The target was a C_GCAxxG_C_C family protein from Bacillota.

Target sequence: MTYGEKARELKDTLNCGQSVVVALDELTGLDESTAKALSTGLGGGLRCGEACGAYCGAVLALGLTVGKDGMGKPGGPVAEAVKAFSDEFKEKFGAIRCEDLLGKSGGDHSVCYDFCAWCADKAAEVIGK

Starting binder: GRELRRVLREARRIAKELPRRIRRMVLEIIRNAERDLREYERTGDEGYLDYTGARINIIVFLAKEHGDPKHNKTLRRMKKEARKYMQ

Structure prediction before any mutation:
């Protein structure tokens, strides 16, 4: 089962952000309870139609992995990772705002499963295991 | 080390074949990774190897998304080499 397949399955019972963050738990080291709590506010585009919850969940996972720091380092690679991920999400789906993404789909909410799957798979690729 | 510098040289070769926008981004990431390796060599701080490896993963991601699939075996090798140095 790929991370994207796991996120798609989790979407049946969790919101978009939770689905992505929980799908990536083995990479981030979060326990499931913490992952759900951390991400529960991300659904419905931050509850107000703004940034896609799946996209935001992936950004959190990137921070927890790529964003780990050691003493004395210059700025870490998180900004580059998030920018690359964000640019590819926008290229693939045309927007970041939940409201805009749903507008492009004609109101078809099943596309949120696709966002979850893509975000989990591509975040895992950026993390590199 | 020397292995990661070899990976970054290979990344530069692959980057030349990428579309201009992606090539510029990848080249900047490569420069940042080279800086990290110099800091590792200067300080001994292994955290800079984590940064180098993470940047190589980003480079590989972009090259797979935008590049010629003929490089995919090389890209997998580059990611595997980088992983040896990540904590």

Every structure and binding outcome here was predicted in silico, and none was measured.

The first round made two changes to the binder, Asp45→Met and Arg55→Ala. Asp45 had no steady contact, while Arg55 touched the target's Gly75 backbone and Pro77 and formed a salt bridge with its Glu80. Under these changes, predicted binding was far worse than for the starting design, which remained the reference, our best so far. The pose shifted and neither new residue held a contact, suggesting that the arginine had been an anchor.

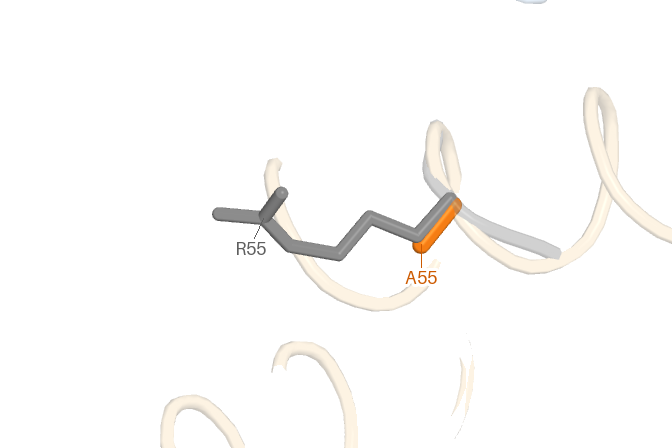
Arg55→Ala, with the old binder laid onto the new pose; close-ups show old side chains gray, new ones orange and target residues blue, though none is near enough here. The close-ups each come from a single predicted structure, whose polar contacts are dashed; only those that persist from model to model count as bonds in the text.

Next came Leu62→Glu and Arg83→Glu. Leu62 rested on target Ala84, and Arg83 grazed target Gly128 and Lys129. Predicted affinity diminished sharply versus the reference. No reliable pose emerged, perhaps because a charge at 62 suited neither the nonpolar alanine nor the target's nearby Glu88.

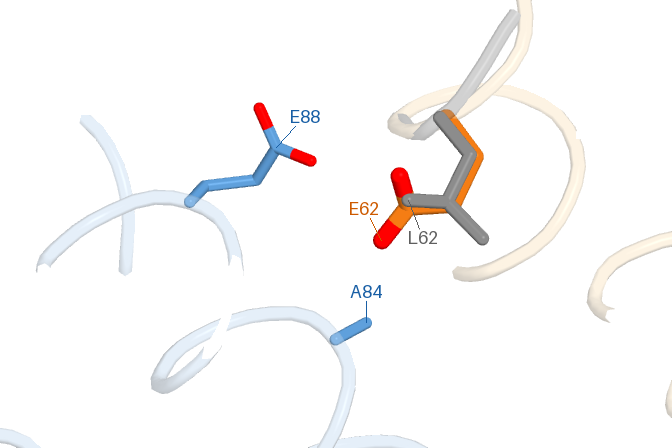
Leu62→Glu on the earlier pose, beside target Ala84 and Glu88.

Round three tried Tyr51→Phe and Asn57→His. Tyr51 hydrogen-bonded to target Asp69 and lay against Pro77, while Asn57 bonded to the target's Ile127 backbone and touched Gly128. With these changes, the binder's modelled hold loosened greatly. Its placement became uncertain, and either the missing hydroxyl or the bulkier ring at 57 could have been responsible.

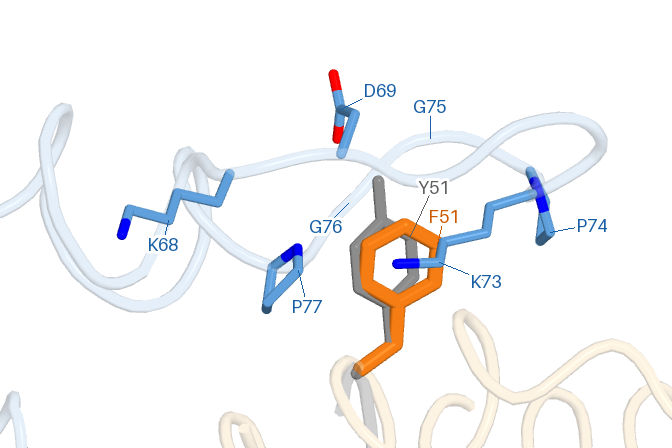
Tyr51→Phe on the earlier pose, near target Asp69, Lys73 and Pro77.

Asn57→Lys then came with His66→Asn, changing that same asparagine and a histidine that leaned on and hydrogen-bonded to target Glu88. Computed affinity turned out far lower. There was no trustworthy pose to inspect, but both changes altered the reach of a hydrogen-bonding side chain.

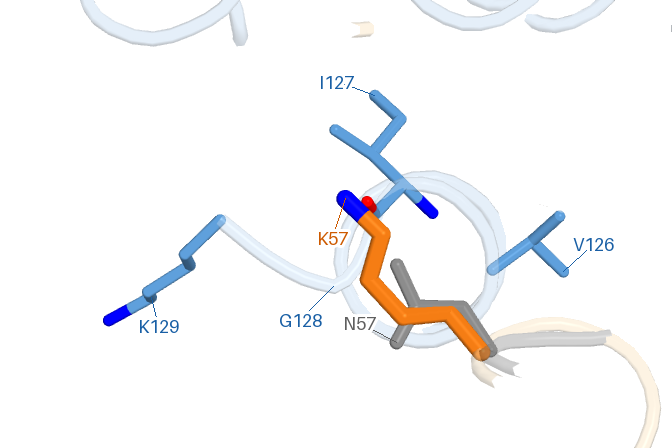
Asn57→Lys on the earlier pose, beside target Val126 to Lys129.

Round five combined Asn32→Glu and Glu65→Val. Asn32 hydrogen-bonded to target Glu80, and Glu65 paired with target Lys122 despite lying near the acidic Glu88 and Glu125. Under this pair, predicted binding was much worse. The binder found no convincing position, plausibly because one change set acid against acid and the other removed a salt bridge.

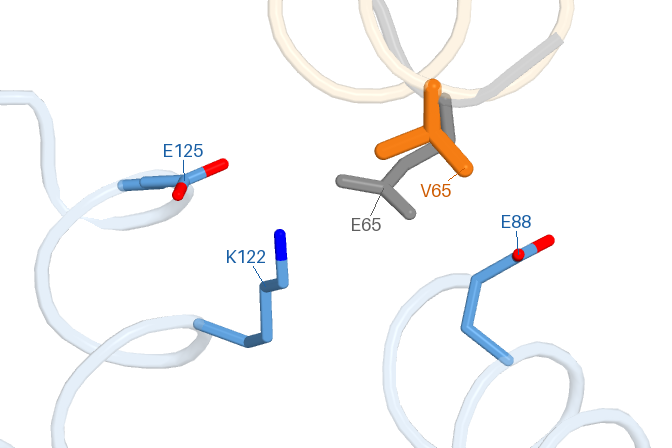
Glu65→Val on the earlier pose, near target Glu88, Lys122 and Glu125.

Gly47→Tyr and Tyr48→Asp altered two residues in the binder's third helix that had no steady target contact. Expected affinity fell well below the reference. The pose was unreliable, and the earlier contacts offered no explanation.

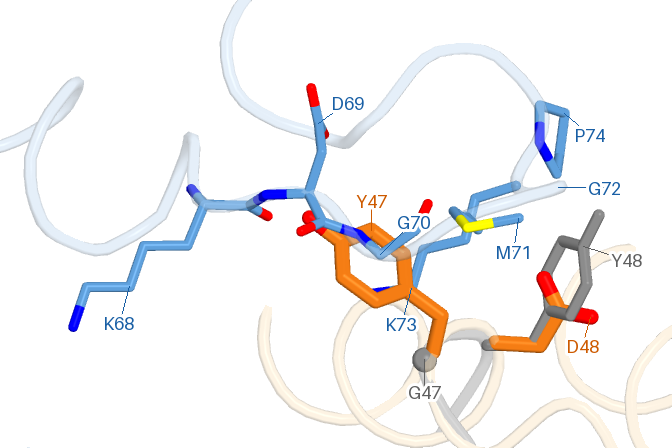
Gly47→Tyr and Tyr48→Asp on the earlier pose, by target Lys68 to Pro74.

Round seven tried Gly47→Asp with Met86→Arg, near the binder's end. Neither old residue made a lasting contact. With these changes, the predicted hold tightened, and this design became the reference. Asp47 formed a salt bridge with target Lys73, as did the binder's Asp45, and Arg86 bonded to the target's Thr65 backbone. These gains apparently outweighed placing Asp47 near target Asp69 and Arg86 near target Lys68.

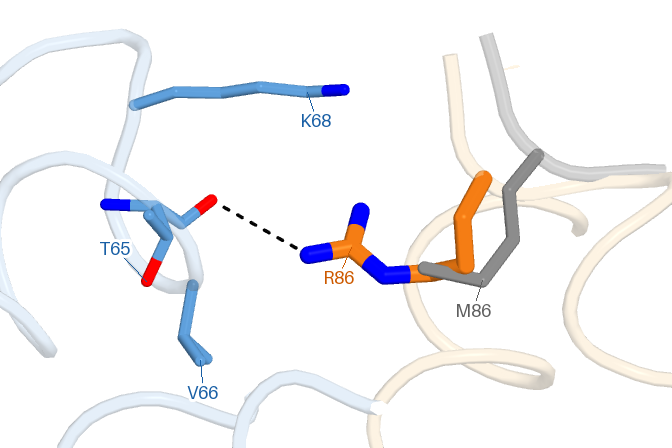
Met86→Arg, beside target Thr65, Val66 and Lys68.

Then came Met25→Gln and Tyr51→Asp. In the reference, Met25 just brushed target Asp87, while Tyr51 lay against target Lys73, Gly76 and Pro77 and bonded to the Lys73 backbone. Modelled affinity turned out higher, and both changes were kept. Gln25 made only glancing contacts, but Asp51 paired with both target Lys68 and Lys73 while still touching Pro77. Although the binder's Asp45 lost its salt bridge, an acid at 51 seemed well matched to this lysine-bearing loop.

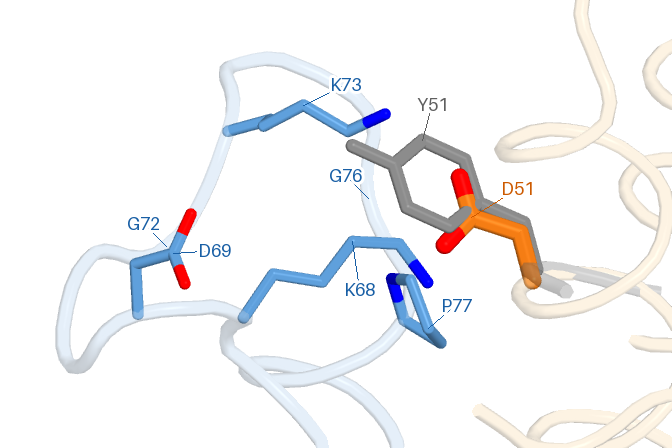
Tyr51→Asp, among target Lys68, Lys73 and Pro77.

Round nine introduced Phe61→Trp and Glu65→Trp. Phe61 nestled against target Ala84, Glu88, Lys122 and Val126, and Glu65 still paired with Lys122. Under these changes, computed binding was far worse. Trp61 added target Phe85 and a hydrogen bond to Glu125, and Trp65 lay on target Trp118 and Lys122. The extra contact may not have repaid the salt bridge, which valine had also removed.

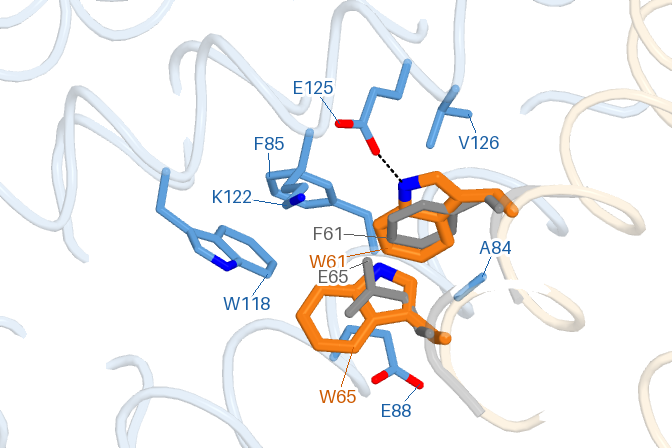
Phe61→Trp and Glu65→Trp, near target Phe85, Trp118, Lys122 and Glu125.

Arg21→Phe and Asn57→Arg replaced a salt bridge partner of target Glu91 and the asparagine bonded to the target's Ile127 backbone. Predicted affinity dropped steeply from the reference. Phe21 held no contact. Arg57 bonded to the backbone of target Val126 and Ile127, but the binder's Asp51, Lys79 and Arg83 each lost an interaction. Larger residues at 57 may have fitted poorly, though none was tested alone.

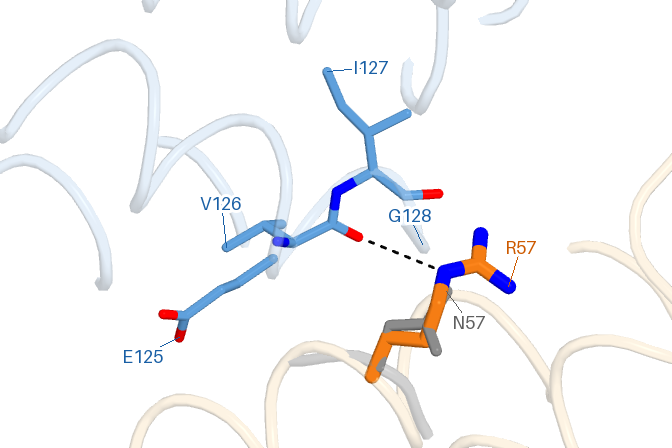
Asn57→Arg, beside target Glu125 to Gly128.

Round eleven paired Gly1→Leu with Ala54→Val. Gly1 had no steady contact, and Ala54 touched target Pro77. With this pair, the modelled hold tightened, giving a new reference. Leu1 made no contact either, while Val54 reached both target Val66 and Pro77, probably filling a small hydrophobic space. The binder's Asn57 also gained a bond to the target's Val126 backbone, though Asp51 gave up its bridge to target Lys73.

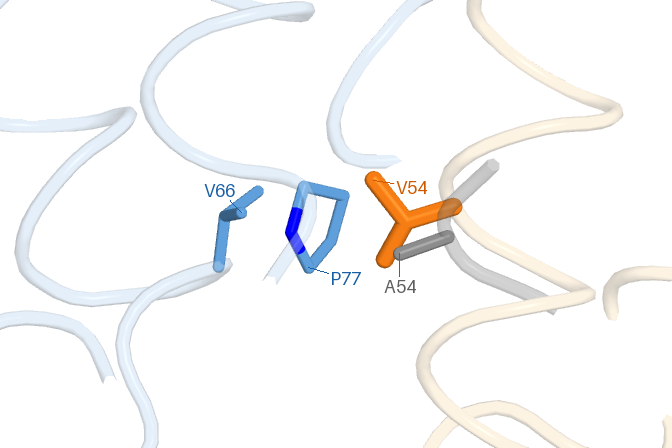
Ala54→Val, against target Val66 and Pro77.

Next were Ile22→Gly and Arg55→Lys. Ile22 skimmed target Glu88, and Arg55 engaged target Gly75, Pro77 and Glu80. Expected affinity turned out much lower. Gly22 made no contact, and Lys55 kept the Gly75 bond and touched Glu80 but lost the salt bridge and Pro77. Positive charge alone seemed insufficient, although glycine may also have weakened the binder's second helix.

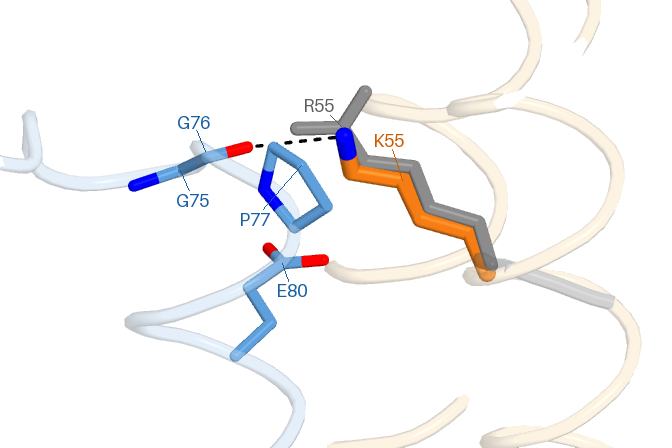
Arg55→Lys, near target Gly75, Pro77 and Glu80.

Round thirteen tried Asp47→Phe and Ile58→Gln. Asp47 touched target Lys68 and paired with Lys73, while Ile58 sat against target Glu80 and Ala81. Under these changes, predicted binding was far worse. The binder moved and neither new residue kept a contact, consistent with losing a charge pair and a hydrophobic support together.

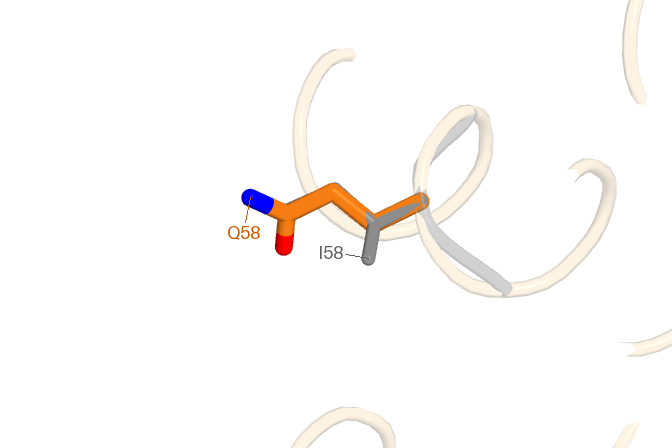
Ile58→Gln, with the old binder laid onto the new pose and no target residue near enough to draw.

Lys79→Leu and Arg86→Gln followed. Lys79 bonded to the target's Glu125 backbone, and Arg86 to its Thr65 and Ile127 backbone while resting on Lys129. Computed affinity diminished greatly versus the reference. Leu79 lost contact and Gln86 only grazed target Ile127, suggesting that long hydrogen-bond donors were needed to reach these backbone groups.

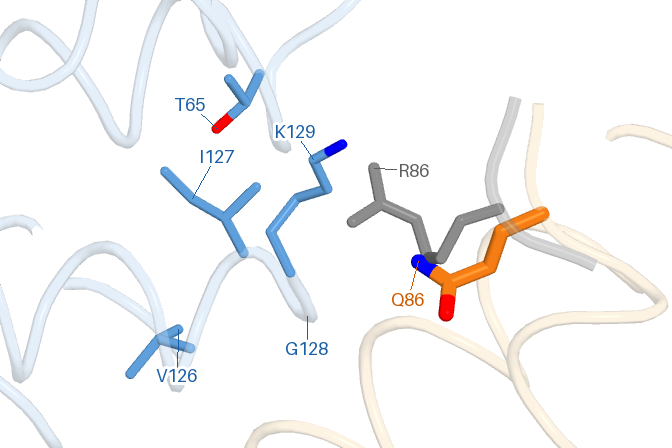
Arg86→Gln, near target Thr65, Ile127 and Lys129.

Round fifteen made Ile58→His and Arg86→Leu, replacing the isoleucine on target Glu80 and Ala81 and the arginine spanning target Thr65 and Ile127. With these changes, the predicted hold loosened drastically. No dependable pose resulted. Histidine, like glutamine, may have been too polar at 58, and leucine's side chain could donate no hydrogen bonds.

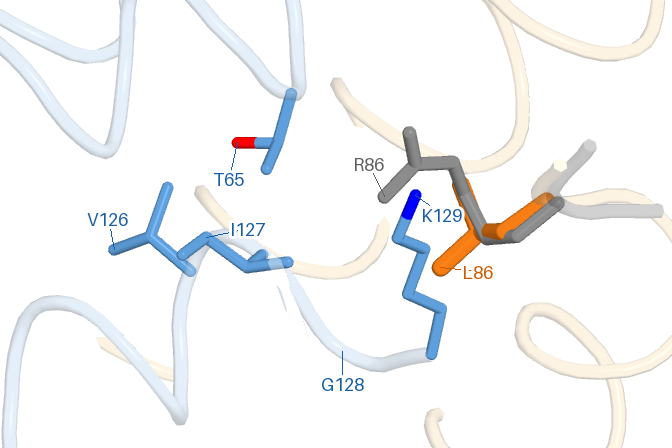
Arg86→Leu on the earlier pose, near target Thr65, Ile127 and Lys129.

Then came Lys64→Arg and His66→Arg. Lys64 formed a salt bridge with target Glu125, and His66 bonded to target Glu88. Modelled affinity turned out far lower. Arg66 paired with target Glu88 and Glu91, but Arg64 lost contact and the binder's Arg21 lost its own bridge to Glu91. The new arginine may simply have taken over a neighbor's partner.

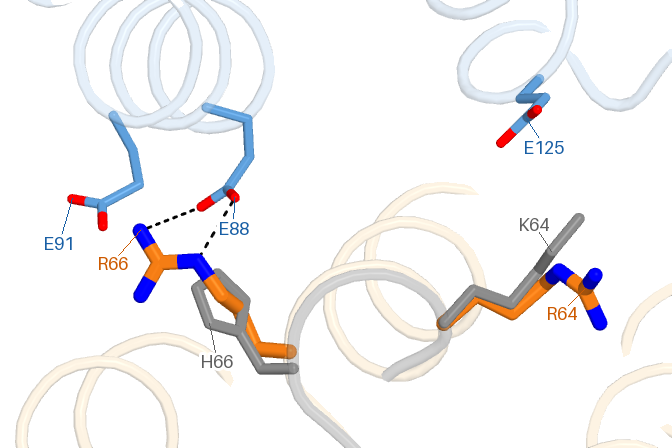
Lys64→Arg and His66→Arg, near target Glu88, Glu91 and Glu125.

Round seventeen tried Gln25→His and Arg55→Met. Gln25 lightly touched target Lys83, Ala84 and Asp87, and Arg55 still engaged target Gly75, Pro77 and Glu80. Under this pair, predicted binding was much worse. The pose could not be trusted. Methionine offered length without charge, and as with alanine and lysine, losing arginine's combined interactions was a likely cause.

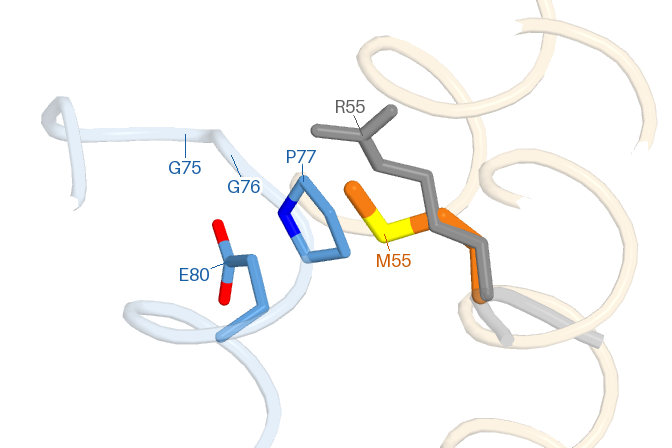
Arg55→Met on the earlier pose, near target Gly75, Pro77 and Glu80.

The best design came from round eleven and carried Gly1→Leu, Met25→Gln, Gly47→Asp, Tyr51→Asp, Ala54→Val and Met86→Arg. Its interface was modelled with confidence, and it was predicted to bind far better than the start.

Final binder: LRELRRVLREARRIAKELPRRIRRQVLEIIRNAERDLREYERTGDEDYLDDTGVRINIIVFLAKEHGDPKHNKTLRRMKKEARKYRQ

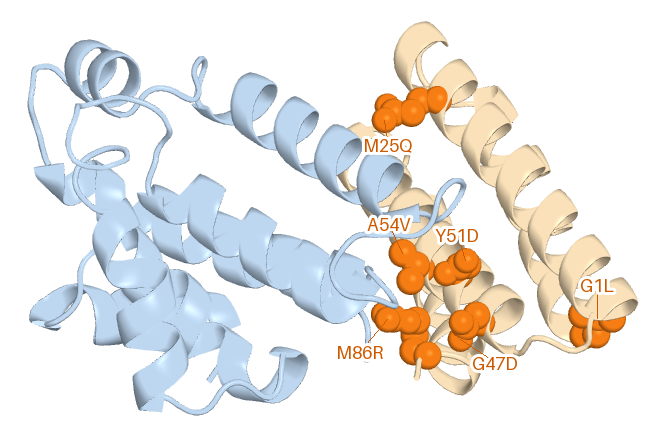
The final complex, with the target pale blue, the binder pale orange and the changed side chains as orange spheres.

So what did this target want? Changes always came in pairs, so each preference is an inference. The predictions favored a binder whose third helix carried most of the interface, with aspartates at 47, 50 and 51 facing target Lys68 and Lys73, and arginine at 55 engaging target Gly75, Pro77 and Glu80. They favored hydrophobic Val54, Ile58, Phe61 and Leu62 against target Val66, Pro77, Ala81, Ala84 and Val126. Around these, the binder's Arg21, Asn32, Lys64, Glu65 and His66 met charged target side chains, while its compact Asn57 and long Lys79 and Arg86 bonded to exposed target backbone.

The predictions disfavored replacing Arg55, putting polar residues at 58 or 62, placing aromatics at 47, enlarging 57, shortening 86, and trading established salt bridges for extra bulk.